Mutants of a minibinder against a SWIM-type domain-containing protein

The target was a SWIM-type domain-containing protein from Methanomicrobiales.

Target sequence: MDVTGFFTRLQEEGELTPFLRDEIIRIFGDRGRKALKALDERRVKKYRDFFVVVGTSDEYIVEDEFCSCPVYLYRGGGCWHVLAVKIAALTGDFEEYDLWYQDSWNAGSPADKQYLS

Starting binder sequence: NSPPIPLAILDKMDKSGKIERERVLLREKDSLEEQINKVREMARKLGIDIEKELKKVKSKEELYDYIVKLAKELKKDPDINLVFRKVEPLNQ

Structure prediction before any mutation:
């Protein structure tokens, strides 16, 4: 099934079946494997403003087709973070927080990623 | 070796909870005037007037300092949020 057909089917089913997991790997390859791993590890979060994908040493802002990761910003696409969020938005596989993302930094712990203080 | 890319995301929430968003990347190849124009348009599209302060900006460093100040000032409105961060270059 092609990319458009895949997302149509996923929207209709609302969850990742074993078949759809196999299709993700077949269609997207390594990006698909990374996206599935992040979903299974509950690394996709939704804040009031946008989604965030938690990586090993950084967090990446994702909204629409944009990602703040170096791959996206330098190459214009091809990262797995956008794919993970597109899947999560259709399946509900994300943790949701009703606050601005920046405020999560102030409420949690000091973060070396706070460029605004 | 590439310098970090400044990223600004400005959000404004309306009465229904819908968010209007503008995003800009301030790339190294952009001139100062191009970066100022991006920030001006970001703010203008969400009805935030910053022209007076932008006219005082004379360097990219001053522009980034102003965006940090602006983000702090906008915190006074709970329906507006400005994220400003520098995205590090690719690590292999």

All structures and binding outcomes described here were predicted by computer, and none was measured.

1. D11S/R85K was predicted to bind better than the starting design and became the parent. In the binder's first strand, Asp11 had lain against target Trp100, close to the like charge of target Asp49. Serine kept the tryptophan contact without the charge. In the third strand, Lys85 preserved the arginine's salt bridge to target Asp58 but lost its hydrogen bond to the Glu59 backbone and its contact with Tyr115. Relief of repulsion was a plausible source of the gain, although neither mutation was tested alone.

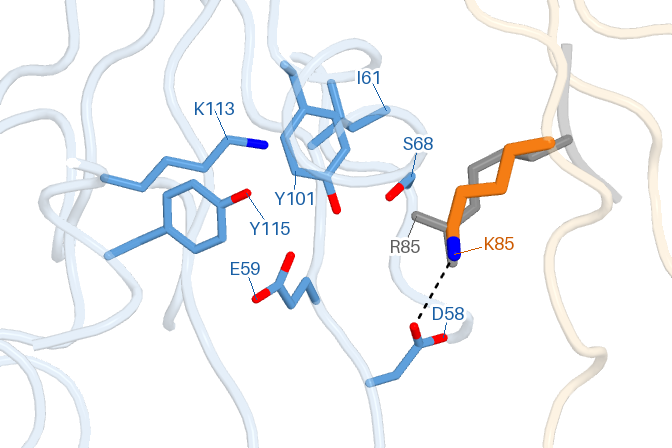
R85K is shown with the old side chain in gray, the new one in orange and target residues, including Asp58, Glu59 and Tyr115, in blue. These views use one predicted model apiece and draw its polar contacts as dashes; the text counts only contacts that most of the models share.

2. S11H/K85M was computed to be unfavorable, and the parent was kept. Binder His11 traded the contact with target Trp100 for packing against Asp49 and Phe50 and hydrogen bonds to Glu63 and the Asp49 backbone. Meanwhile, binder Arg21 lost its own hold on Asp49, which suggested that the histidine competed with it. Binder Met85 met target Ile61, Trp105 and Lys113 but gave up the Asp58 salt bridge, so either mutation could have been responsible.

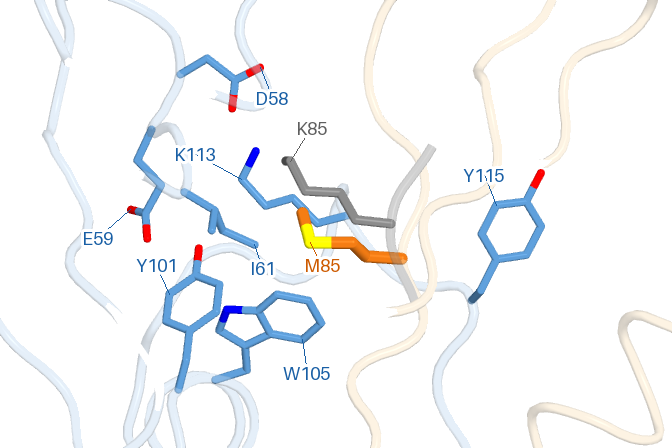
K85M is shown with target Asp58, Ile61, Trp105 and Lys113.

3. R23F was expected to reduce affinity and was not carried forward. Arg23, in the binder's second strand, had formed a salt bridge with target Glu63 while resting against Phe66. Phenylalanine touched both residues but could not pair with the charge. Placing a bulky aromatic ring against the carboxylate may have been the cost.

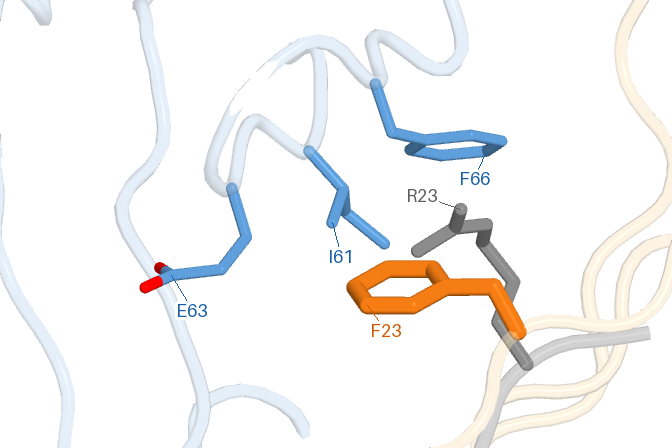
R23F is shown with target Ile61, Glu63 and Phe66.

4. S11V/L90S left predicted binding about the same, so the parent stayed. Binder Val11 touched target Asp49 as well as Trp100, and binder Asn81 gained a hydrogen bond to Asp49, while binder Ile19 and Pro78 lost their contacts with Trp100. In the binder's C-terminal loop, Leu90 had covered target Pro70, Val71 and Tyr74, whereas serine only grazed Pro70. Either the leucine's packing mattered little or the two mutations offset each other.

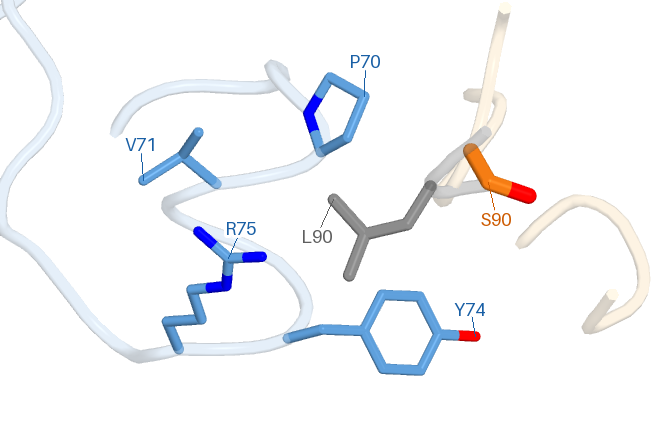
L90S is shown with target Pro70, Val71, Tyr74 and Arg75.

5. The L25W/R27F mutant was predicted to bind more weakly and was set aside. In the binder's second strand, Leu25 had touched target Leu73, and tryptophan extended that contact to Phe66 and Ser68. In the following loop, Phe27 replaced the arginine's hydrogen bond to the Leu73 backbone with nonpolar packing. Binder Val87 lost contact with Leu73, so the large rings may have displaced existing packing instead of adding to it.

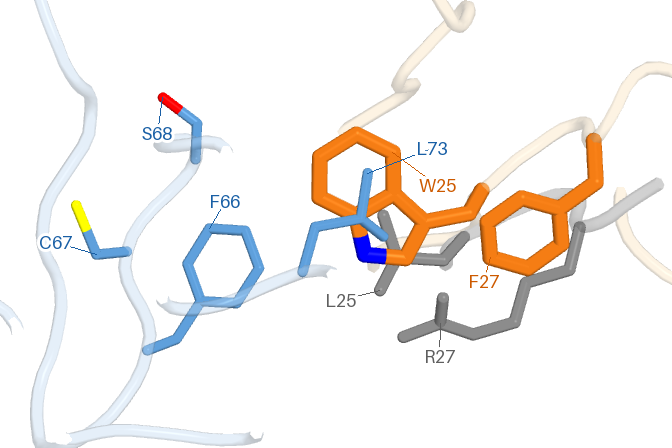
L25W/R27F is shown with target Phe66, Ser68 and Leu73.

6. R21L/N81W was computed to be strongly unfavorable and was dropped. In the parent's second strand, Arg21 had made a salt bridge with target Glu63 and a hydrogen bond to the Asp49 backbone, while Asn81 in the third strand lay against target Trp100. The mutant could not be placed reliably on the target, so its contacts were unknown. Loss of the charge pair and crowding by the new tryptophan were both possible causes.

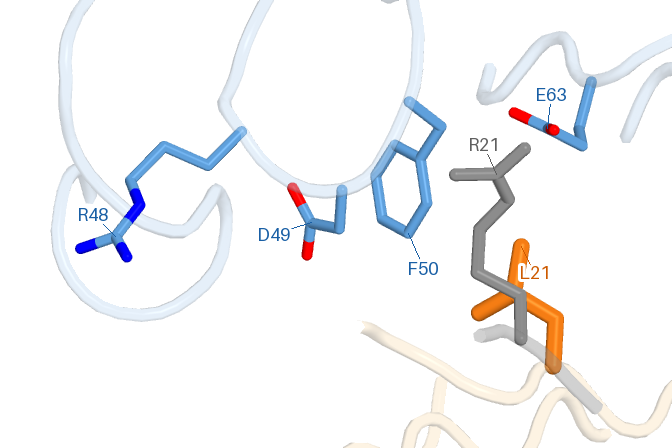
R21L is shown with target Arg48, Asp49, Phe50 and Glu63.

7. E88Q made no appreciable difference to computed binding and was not adopted. This binder loop position only brushed target Pro70, whether it held the acid or the amide. Neighboring binder Val87 lost its contact with target Ser68 without evident cost. The charge at position 88 probably lay too far from the target to matter.

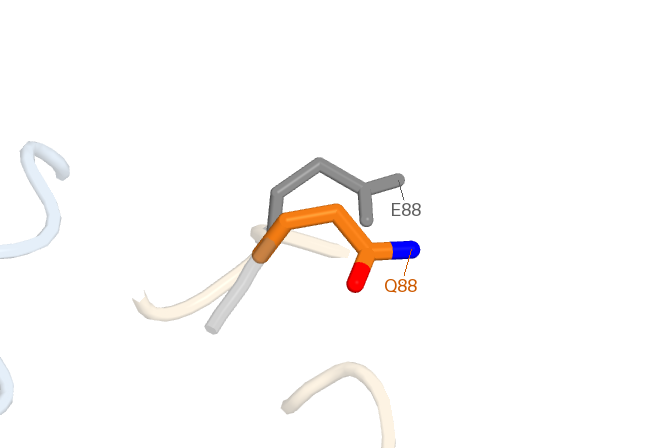
E88Q is shown with no target residue near enough to be drawn.

8. With R21K/R27L, expected affinity was about unchanged, and the parent was retained. Binder Lys21 reproduced the arginine's interactions, including the salt bridge with target Glu63 and the hydrogen bond to the Asp49 backbone. Binder Leu27 lost the hydrogen bond to target Leu73 and found no lasting partner, while the backbone of binder Pro3 gained one to target Tyr74. Either long, basic side chain therefore seemed to suit the acidic patch facing position 21.

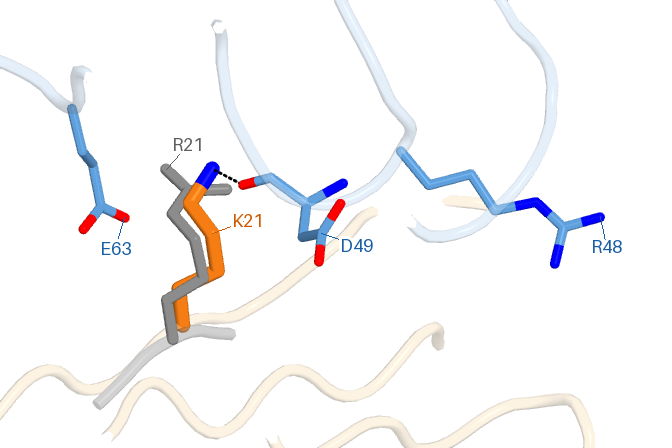
R21K is shown with target Arg48, Asp49 and Glu63.

9. L82E/K85G was predicted to bind far worse and was discarded. Both positions lay in the binder's third strand, where Leu82 had made only glancing contact with target Gln102 and Lys85 had paired with target Asp58. No dependable bound structure emerged for the mutant. Beyond removing the salt bridge, the mutations may have destabilized the binder itself, since glycine is a poor strand former and glutamate put a charge where a hydrophobic residue had been.

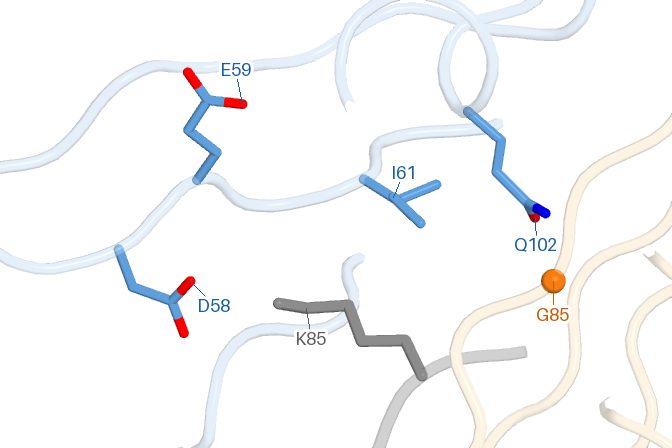
K85G is shown laid onto the parent's pose, with target Asp58, Glu59, Ile61 and Gln102.

10. R21Y/D79H was expected to reduce affinity, and the parent stood. Binder Tyr21 kept the hydrogen bond to the backbone of target Asp49 and lay against Asp49, Phe50 and Glu63, but the salt bridge was gone. Binder loop position 79 remained at the fringe of target Trp100. Elsewhere, binder Ser11 lost its Trp100 contact and binder Lys85 gained a hydrogen bond to the backbone of target Glu59. The missing charge at position 21 was the likeliest explanation, consistent with the leucine and lysine mutants, though it was never isolated.

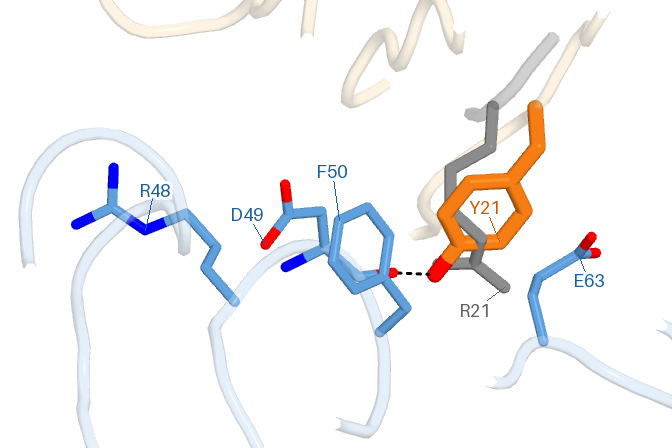
R21Y is shown with target Asp49, Phe50 and Glu63.

11. For L7F/S11Y, the prediction was much weaker binding, and neither mutation was kept. In the parent's first strand, Leu7 had rested on target Phe66 and Ser11 on target Trp100. The mutant's placement was too uncertain for its contacts to explain the result. One or both aromatic rings may have been too large for the space between this strand and the target.

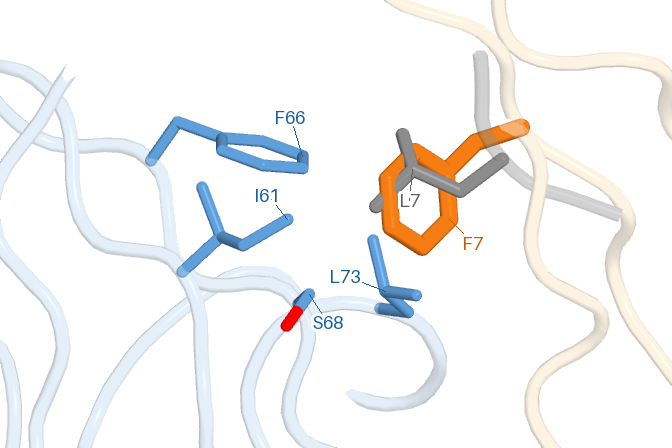
L7F is shown with target Ile61, Phe66, Ser68 and Leu73.

12. L90P was predicted to bind more tightly and became the new parent. Binder Pro90 kept the leucine's contacts with target Pro70 and Tyr74 and exchanged Val71 for Arg75. The backbones of binder Pro3, Ile5 and Val87 also gained hydrogen bonds to target Tyr74, although Val87 lost touch with target Ser68. Proline restricts the backbone, and it may have held the loop in a shape that let both ends of the binder close around the tyrosine.

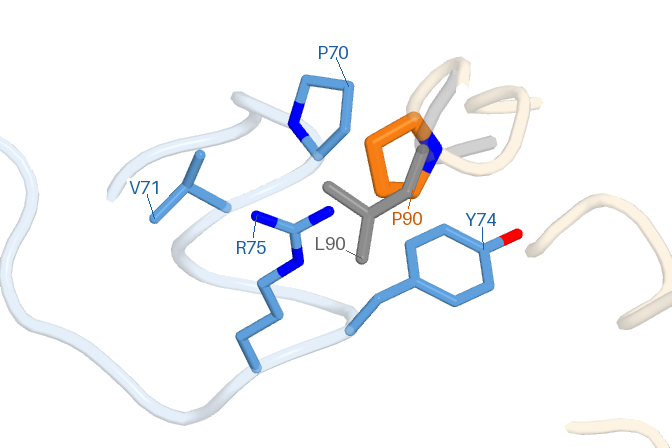
L90P is shown with target Pro70, Val71, Tyr74 and Arg75.

13. R23I was computed to be roughly neutral and was not carried forward. Binder Ile23 stayed against target Phe66 but lost the Glu63 salt bridge, and binder Leu25 also came away from Phe66. This salt bridge thus appeared dispensable, at least in the Pro90 parent. Unlike the earlier phenylalanine, isoleucine did not press against Glu63, which may explain why it was tolerated.

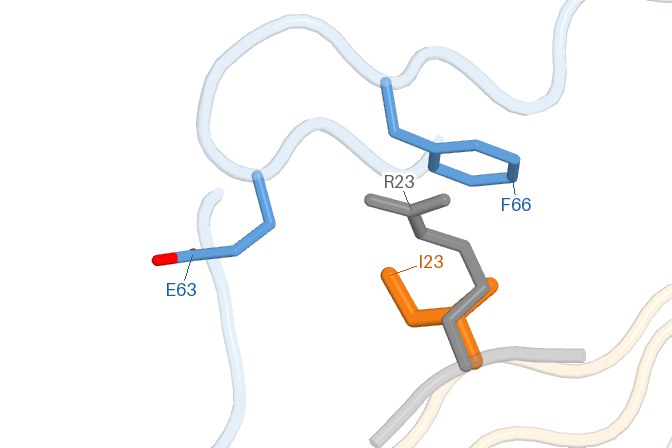
R23I is shown with target Glu63 and Phe66.

14. S2L/K85I was expected to enhance affinity, and this mutant took over as the parent. Near the binder's N terminus, Leu2 lay against target Tyr74 as serine had, but offered the ring more nonpolar surface. Binder Lys85 had by now lost its salt bridge and only skimmed target Gln114 and Tyr115; isoleucine made similarly light contact with Ile61, Trp105, Gln114 and Leu116. Better cover for the tyrosine or isoleucine's preference for strands could have helped, but the contacts did not settle which mutation mattered.

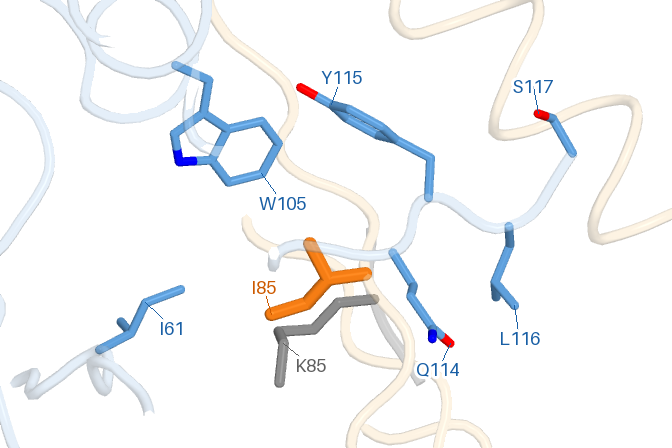
K85I is shown with target Ile61, Trp105, Gln114 and Leu116.

15. P78W was predicted to bind about as well as the parent, which remained in place. This binder loop residue hydrogen-bonded to target Trp100 through its backbone, and the bond survived the mutation. Binder Ser11 and Ile19 gained contacts with target Asp49 and Arg48, respectively, while binder Arg21 lost its packing against Asp49. The large new side chain apparently added little at a position that acted through the main chain.

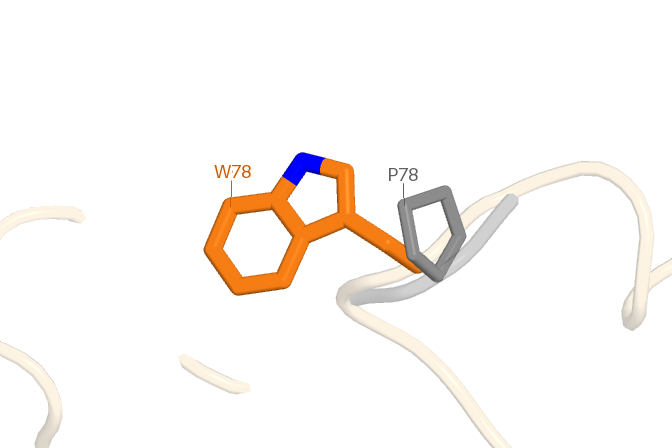
P78W is shown without target residues, as none lay close enough to draw.

16. P3V/P89W was expected to reduce affinity sharply and was rejected. Binder Val3 kept the backbone hydrogen bond to target Tyr74, and binder Trp89 touched target Pro70 in addition to Tyr74. However, binder Val87 lost its hydrogen bond to Tyr74, and binder Pro90 lost contact with Pro70. Removing these loop prolines may have loosened the arrangement around the tyrosine, or the tryptophan may have crowded it.

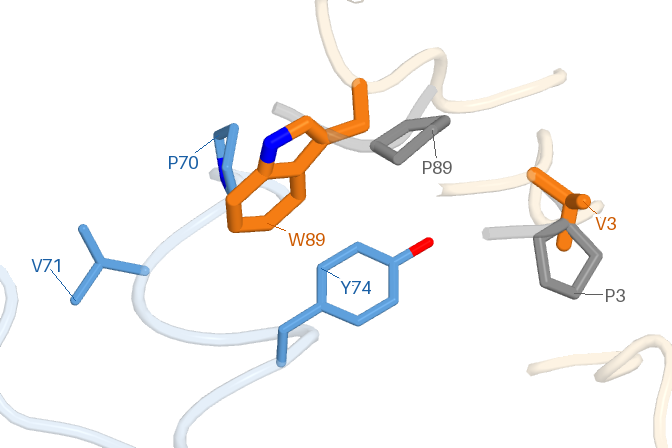
P3V/P89W is shown with target Pro70, Val71 and Tyr74.

The best design overall was mutant 14, which carried S2L/D11S/R85I/L90P relative to the start. It was predicted to bind far better than the starting design, and its interface was modelled with confidence.

Final binder sequence: NLPPIPLAILSKMDKSGKIERERVLLREKDSLEEQINKVREMARKLGIDIEKELKKVKSKEELYDYIVKLAKELKKDPDINLVFIKVEPPNQ

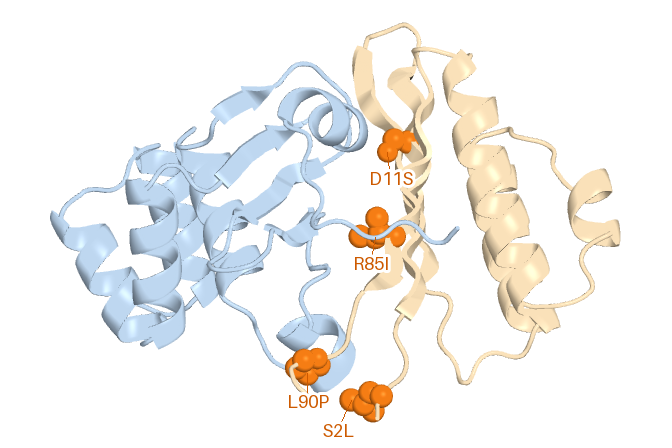
The final complex is shown with the target in pale blue, the binder in pale orange and the side chains that differ from the start as orange spheres.

The predictions favored a binder that enclosed target Tyr74, with packing from binder Leu2, Ile5, Pro89 and Pro90 and backbone hydrogen bonds from positions 3, 5 and 87. Proline at position 90 was the only gain traced to a single mutation. Facing target Asp49 and Glu63, they favored arginine or lysine at binder position 21 and a small, uncharged residue at position 11. Moderately sized aliphatic side chains, binder Leu7, Ile9, Leu25 and Val83, covered the target surface formed by Phe50, Ile61, Phe66 and Leu73. Binder position 23 accepted arginine or isoleucine, isoleucine at 85 did well alongside Leu2, and positions 78 and 88 tolerated the substitutions tried.

The predictions disfavored phenylalanine at binder position 23. They also went against mutants that put aromatic rings at positions 7, 11, 25, 27, 81 or 89, removed the positive charge at 21, or placed glutamate at 82 with glycine at 85. Those warnings came from paired mutations, so they applied more firmly to the combinations than to any single residue.